Side-chain replacements in a minibinder against an ester cyclase

The starting design was a helical minibinder of 67 residues, modelled against an ester cyclase from an Ignavibacteria bacterium.

Starting design: SREEREAAAARRFIRNARRLFNKKKTKKEKEKFIAMIQEIFSLVFPDVAEEVKDEFRALVAKLKAEA

Target sequence: MMTAQENEEIVRSIFRAINLGDFESALKFFDRNAESAIIPREHVYKGPEGFRQFLELRKSISSDVKYDVTNIVSCEDTVAAEYGLKGKNDGKYPFPGGDEFPPSGKNINLKCCDLIKIHNGKVISWKSYTDLVTVMRQIGILHELMHH

This is the structural model for those sequences.
């Protein structure tokens, strides 16, 4: 049985690996049946390859994206991580139905909170609570729909 | 009130969505746009009055029929 402190260190190691661009080191912590999601969207990313897709989505929107971790708390099998998600919008922003918004060149700066469950040293659930309205406002998607 | 301001904003969204849809040319572009505005409306106006949600649903039905 791993301690909350050990689980917290796993999560810190994952964020460090992501920020270095070393996705492979981060993915090694994922159970083959892990489920990852960007809340409130419904899509579920399965296993290590699914989490790679989660990471690649954010990187495709902003190639210099960084996860600026500001707080981590843990209890039993659960870790909560607060971070700033920051970067320049230099790629297309996709919607689930296939529509896309062109790159705006504007800065993204979101506050996110991820809820992560770890069993036997492996991530089994990674939920990222992400303020999708704020990012859409920052990169200009809402302008034509909210003005006039 | 906050509710009135939100209803007004949602109704502007509805009008602008119609205007932007009218600029789409292909069936595929129209279908993608309809899906996009459904997601955006649900995220931005989750608590707007039910009558305004009904207005949005009516818009979506009309746009789907036109696509």
């Amino acid at each position: 049985m791993m301690t909350a402190q050990e689980n917290e260190e796993i999560v810190r190691s994952i964020f460090r690996a992501i920020n270095l661009g070393d996705f492979e080191s981060a993915l090694k912590f994922f159970d083959r049946n892990a489920e990852s999601a960007i809340i409130p969207r419904e899509h579920v990313y399965k296993g290590p390859e699914g989490f790679r897709q989660f990471l690649e989505l954010r990187k495709s929107i902003s190639s210099d994206v960084k996860y600026d971790v500001t707080n981590i708390v843990s209890c039993e099998d659960t870790v909560a991580a607060e971070y700033g998600l920051k970067g320049k919008n230099d790629g297309k922003y996709p919607f689930p139905g296939g529509d896309e918004f062109p790159p705006s060149g504007k800065n993204i700066n979101l506050k996110c909170c991820d809820l992560i469950k770890i069993h036997n040293g492996k991530v089994i659930s990674w939920k990222s609570y992400t303020d999708l309205v704020t990012v859409m406002r920052q990169i200009g998607i809402l302008h034509e729909l909210m003005h006039h | 009130s906050r509710e009135e301001r939100e209803a007004a904003a949602a109704r502007r969204f509805i009008r602008n969505a119609r205007r932007l849809f009218n600029k789409k040319k292909t069936k595929k572009e129209k279908e993608k746009f309809i899906a996009m505005i459904q997601e955006i409306f649900s995220l931005v106006f989750p608590d707007v009055a039910e009558e305004v949600k009904d207005e949005f649903r009516a818009l979506v039905a009309k746009l789907k029929a036109e696509a």

The binder's first helix lay against the target's C-terminal stretch, from Glu144 to His148. Its second helix covered target residues Phe95 to Asp99 and reached Pro40, Arg41 and a hydrophobic helical patch of Leu132, Val133 and Met136. All structures and binding effects here were computed, and only experiments could confirm them.

1. F45D replaced the binder's Phe45, a loop residue resting against target Met146. Following this replacement, the complex was predicted to be far less stable. The mutant could not be placed reliably, perhaps because a short, charged aspartate was a poor partner for methionine.

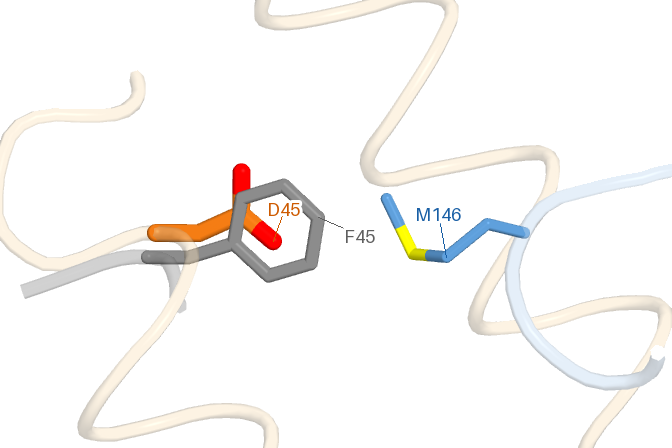
F45D beside target Met146, with the old side chain gray, the new one orange and the target's residues blue. The close-ups each come from a single predicted structure, whose polar contacts are dashed; the text counts only contacts that most of the models share.

2. A67V changed the binder's last residue, which had no lasting contact with the target. With A67V in place, predicted binding fell. Valine made no lasting contact either, and although binder Lys24 gained a salt bridge to target Asp99, the contacts did not explain the loss.

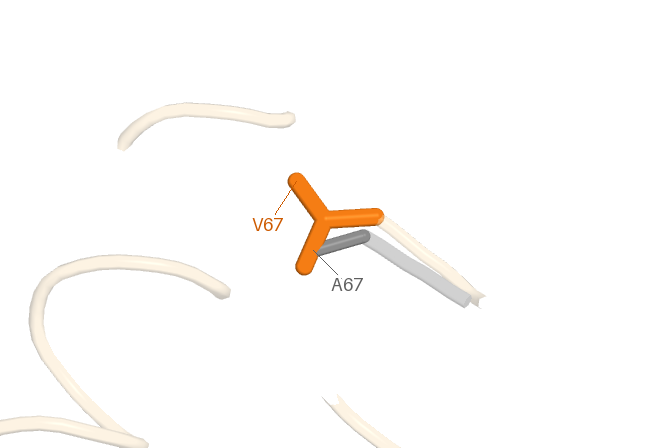
A67V, with no target residue near enough to draw.

3. L20K replaced a first-helix leucine lying against target Glu144 and Leu145. Assessed against the target, this mutant gave a predicted gain in affinity and became the best design so far. Lys20 still touched Leu145 and formed a salt bridge with Glu144, suggesting that its hydrocarbon stem and charged tip each found a partner. Binder Asn16 gained a hydrogen bond to the target's Met146 backbone but stopped packing against Leu145, while binder Val44 left target Val133.

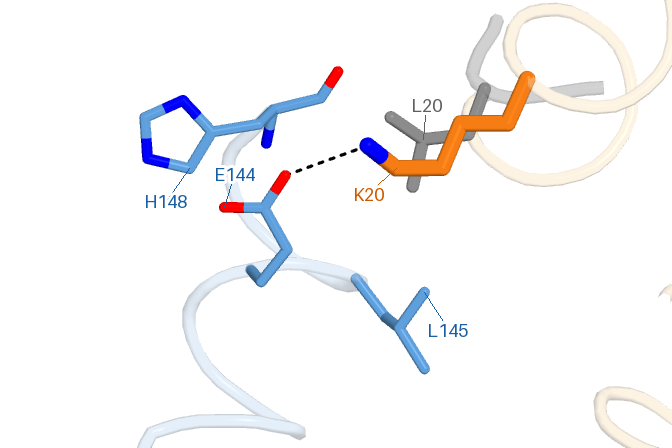
L20K with target Glu144, Leu145 and His148.

4. M36R changed a second-helix methionine that touched target Phe95, Asp99, Phe101 and Leu145. The mutant's affinity was estimated to be far lower than that of the best design so far. No dependable binding arrangement emerged. With the neighbouring side chains this design had, arginine may have been unable to make up for methionine's hydrophobic contacts.

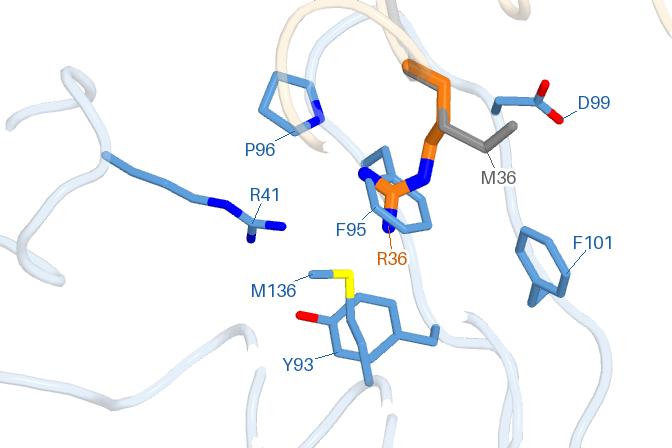
M36R, laid onto the earlier design's pose, with target Arg41, Phe95, Asp99 and Phe101 among the residues drawn.

5. R12V+L63M replaced Arg12, which grazed target Met146 from the first helix, and Leu63, a third-helix residue without steady target contact. The pair was judged likely to benefit binding, and both were carried forward. Val12 settled against Met146 while binder Phe45 lost that contact, and Met63 stayed off the interface. A hydrophobic neighbour for Met146 plausibly helped, although neither replacement was tested alone.

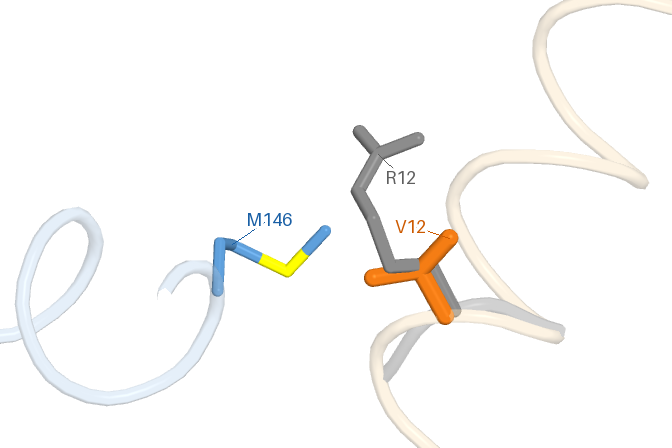
R12V beside target Met146.

6. V12R+E39Y altered that valine on target Met146 and the second helix's Glu39, which touched target Pro96 and formed a salt bridge with Arg41. In comparison to the best design so far, this binder showed a computed loss of affinity. Arg12 only brushed Met146 and His147, while Tyr39 lay against Phe95 and Pro96 without the salt bridge. Either lost interaction could have been responsible.

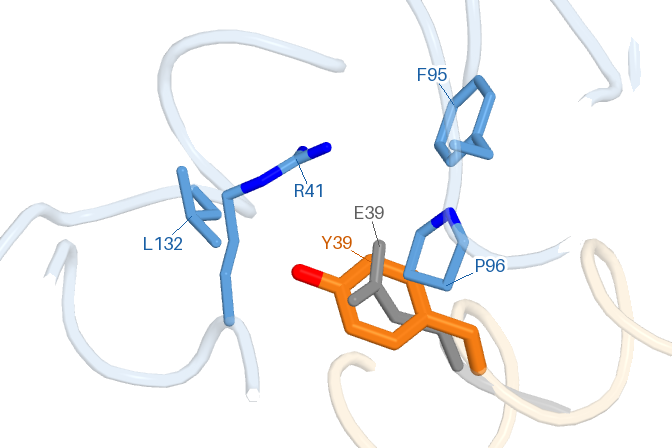
E39Y with target Arg41, Phe95, Pro96 and Leu132.

7. N16S+K32N+F33L+A35L involved both contacting helices. Binder Asn16 had hydrogen-bonded to the target backbone at Leu145 and Met146, and Lys32 had rested on Gly98 and Asp99. Phe33 had grazed Asp99, and Ala35 had skimmed Pro96 and Gly97. Following these replacements, the modelled complex was far less stable and had no well-defined geometry. Losing the asparagine's hydrogen bonds was a plausible cause, but this mutant could not separate the four changes.

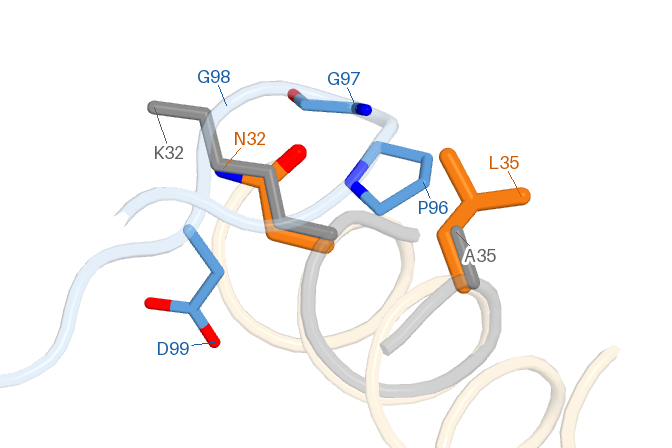
K32N and A35L with target Pro96, Gly97, Gly98 and Asp99.

8. A9S+K20L+M36K+E39Y changed Ala9, which grazed target Met146, and Lys20, which paired with Glu144. It also replaced Met36, on target Phe95, Asp99 and Phe101, and Glu39, on Arg41 and Pro96. With all four in place, predicted binding rose, giving a new best design so far. Lys36 kept contact with Phe95 and formed a salt bridge to Asp99, while Tyr39 hydrogen-bonded to Arg41 and covered Phe95 and Pro96. Ser9 remained marginal, Leu20 lay against Glu144 and Leu145, and binder Phe45 returned to Met146. Binder Asn16 traded its backbone bond to Met146 for one to His147. Combining packing with polar bonds at positions 36 and 39 probably helped, though the gain belonged to the whole set.

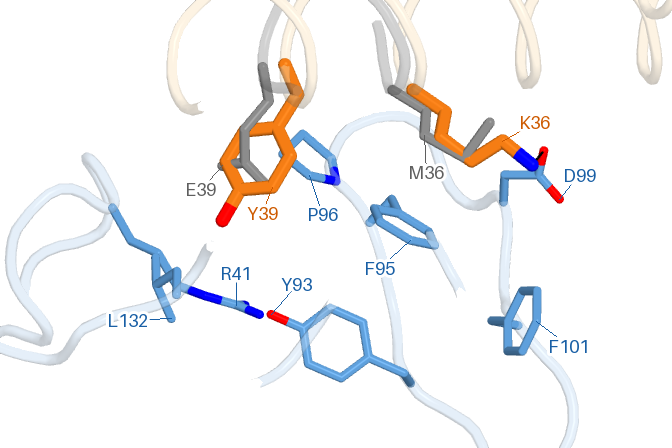
E39Y and M36K with target residues including Arg41, Phe95, Pro96 and Asp99.

9. L20F+F33L replaced the leucine on target Glu144 and Leu145 and the phenylalanine that skimmed Asp99. Evaluated against the target, the mutant gave a predicted loss in affinity. Both new side chains kept the same partners, so the contacts offered no explanation.

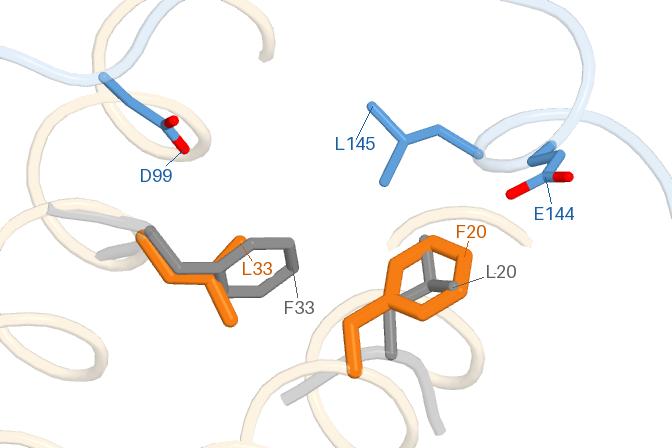
L20F and F33L with target Asp99, Glu144 and Leu145.

10. V12M lengthened the binder side chain resting on target Met146. The mutant's affinity was estimated to be close to that of the best design so far, and valine stayed. Met12 touched both Met146 and His147, suggesting that either hydrophobic residue served and the extra reach added little.

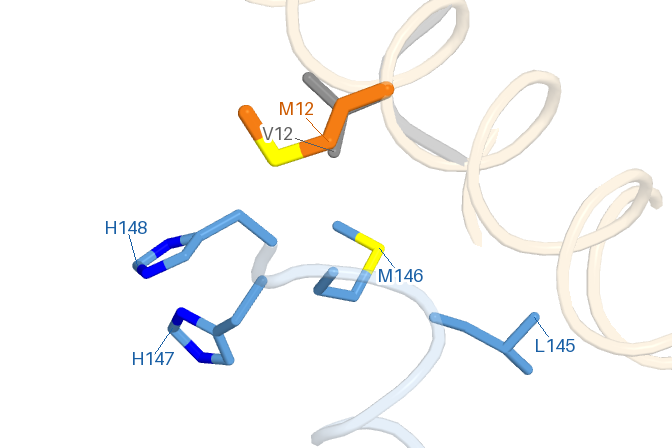
V12M with target Leu145, Met146, His147 and His148.

11. N16S+K32R+F33W+F45H replaced Asn16, by now bonded to the target backbone at Glu144, Leu145 and His147. It also changed Lys32 on target Gly98 and Asp99, Phe33 near Asp99, and Phe45 on Met146. The combination was judged likely to be highly detrimental to binding. No trustworthy placement was found, and disruption at position 16 or 45 could have contributed.

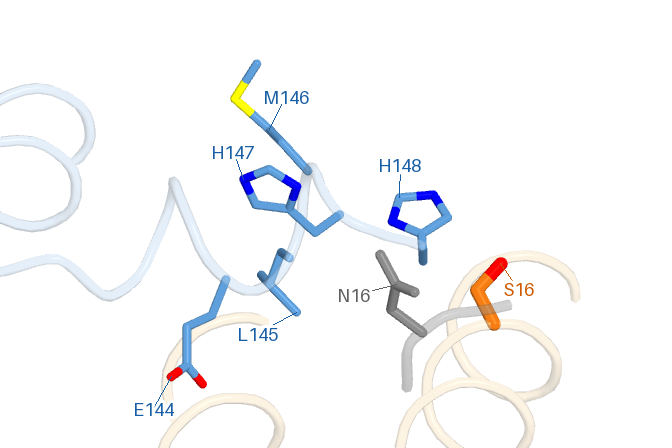
N16S with target residues Glu144 through His148.

12. Y39I+I40F changed two second-helix neighbours: Tyr39, on target Arg41, Phe95 and Pro96, and Ile40, on Phe95, Met136 and Leu145. Compared with the best design so far, this binder showed a large predicted loss of affinity, and its position was uncertain. Isoleucine could not supply tyrosine's hydrogen bond, and phenylalanine may have crowded position 40, but their effects were not separated.

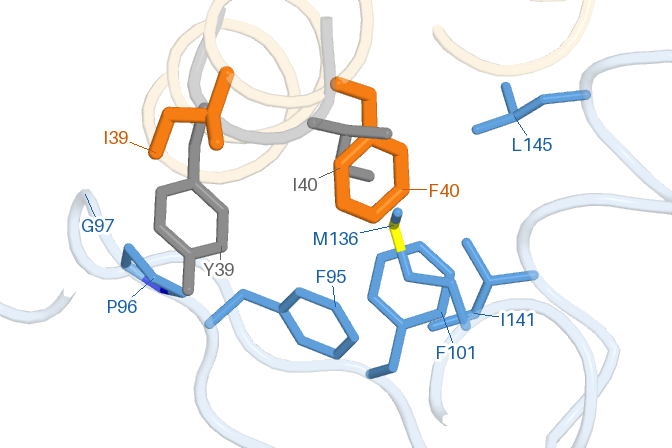
I40F and Y39I with target residues including Phe95, Pro96, Met136 and Leu145.

13. Y39E restored the original glutamate in place of the tyrosine bonded to target Arg41. Following this replacement, the complex was computed to be far less stable. Glu39 touched Phe95 and Pro96 but did not recover its salt bridge to Arg41. Binder Lys36 also lost its bridge to target Asp99, Lys32 left Gly98, and Val44 left Val133. In this setting, tyrosine apparently helped seat the whole second helix.

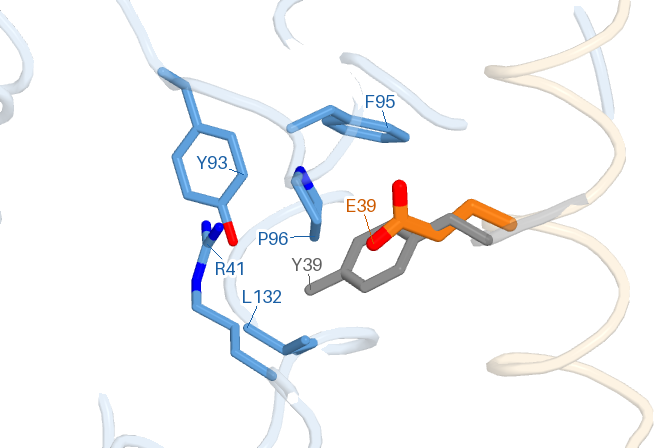
Y39E with target Arg41, Tyr93, Phe95, Pro96 and Leu132.

14. N16S alone shortened the residue bonded to the target backbone at Glu144, Leu145 and His147. With it in place, predicted binding fell sharply, and no convincing complex emerged. Serine probably lacked the reach and bonding groups of asparagine's amide, which might also account for mutants 7 and 11.

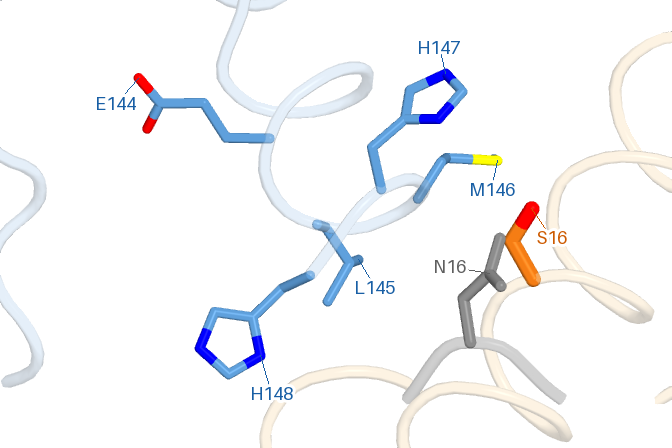
N16S beside target Glu144, Leu145, Met146, His147 and His148.

15. K36R exchanged the lysine that touched target Phe95 and paired with Asp99. Assessed against the target, it gave essentially no change in predicted affinity, so lysine stayed. Arg36 preserved both interactions. The same residue had fared very poorly in mutant 4, so context evidently mattered, possibly the presence of Tyr39 instead of Glu39 one helical turn away.

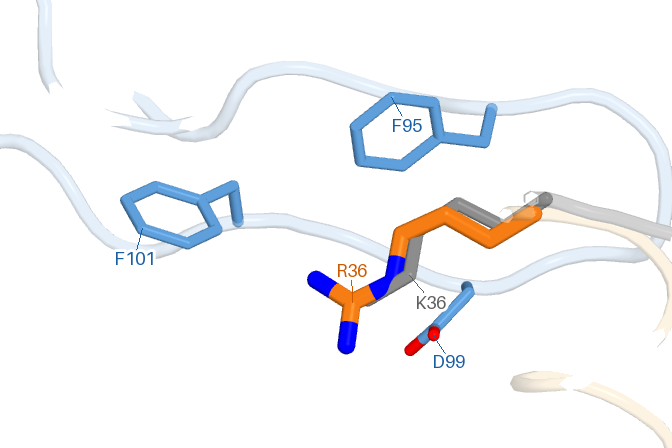
K36R with target Phe95, Asp99 and Phe101.

16. V12L+N16G+K36H+Y39W replaced the binder's partners for target Met146, the C-terminal backbone, Asp99 and Arg41, respectively. The mutant's affinity was estimated to be far below that of the best design so far, and its contacts could not be assigned reliably. Removing the Asn16 amide was one likely cause, though histidine and tryptophan may also have disturbed the second helix's polar bonds.

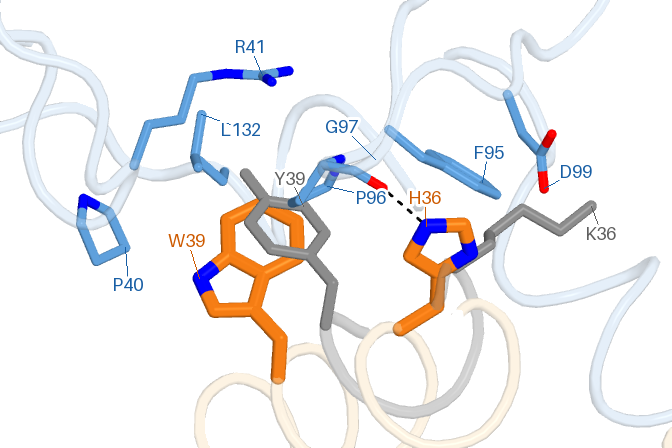
Y39W and K36H with target residues including Arg41, Phe95, Pro96 and Asp99.

17. N16Q+A17R+R19A+K32L changed the backbone-binding Asn16, Ala17 at the edge of target Leu145, Arg19, by then without steady contact, and Lys32 on target Gly98 and Asp99. Relative to the best design so far, the set was expected to be severely detrimental to binding. The model gave no reliable arrangement. Glutamine's extra length may have misplaced the amide, but the other replacements could equally have contributed.

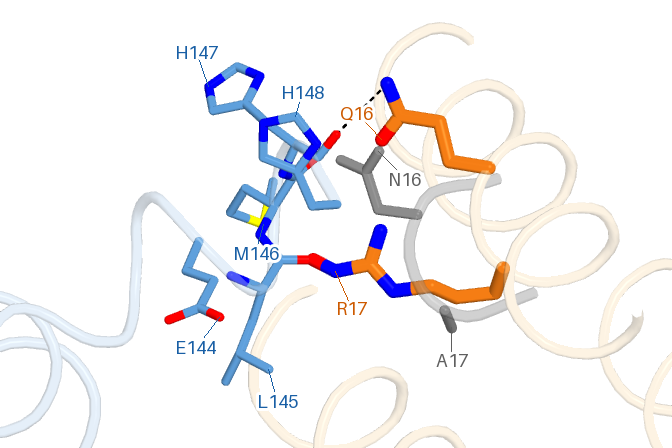
N16Q and A17R with target residues Glu144 through His148.

The best design overall was mutant 8, which differed from the start by A9S+R12V+M36K+E39Y+L63M, position 20 having returned to leucine. It was predicted to bind far better than the starting design, with a confidently modelled interface.

Final design: SREEREAASARVFIRNARRLFNKKKTKKEKEKFIAKIQYIFSLVFPDVAEEVKDEFRALVAKMKAEA

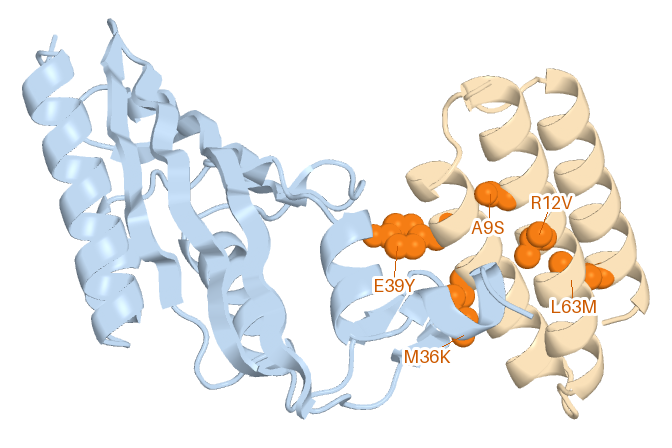
The final complex, with the target pale blue, the binder pale orange and side chains that differ from the start as orange spheres.

On the binder's first helix, the predictions favored asparagine at 16 to hydrogen-bond with the target's C-terminal backbone, flanked by valine or methionine at 12 and by Phe13 against target Met146. Position 20 accommodated leucine or lysine beside target Glu144 and Leu145. On the second helix, they favored Tyr39 against target Arg41, Phe95 and Pro96, together with lysine or arginine at 36 to pair with Asp99. Binder Lys32 covered target Gly98 and Asp99, while Ile40, Leu43, Val44 and Phe45 supplied hydrophobic contacts. The predictions argued most clearly against serine at 16, aspartate at 45, and glutamate at 39 when position 36 was positively charged.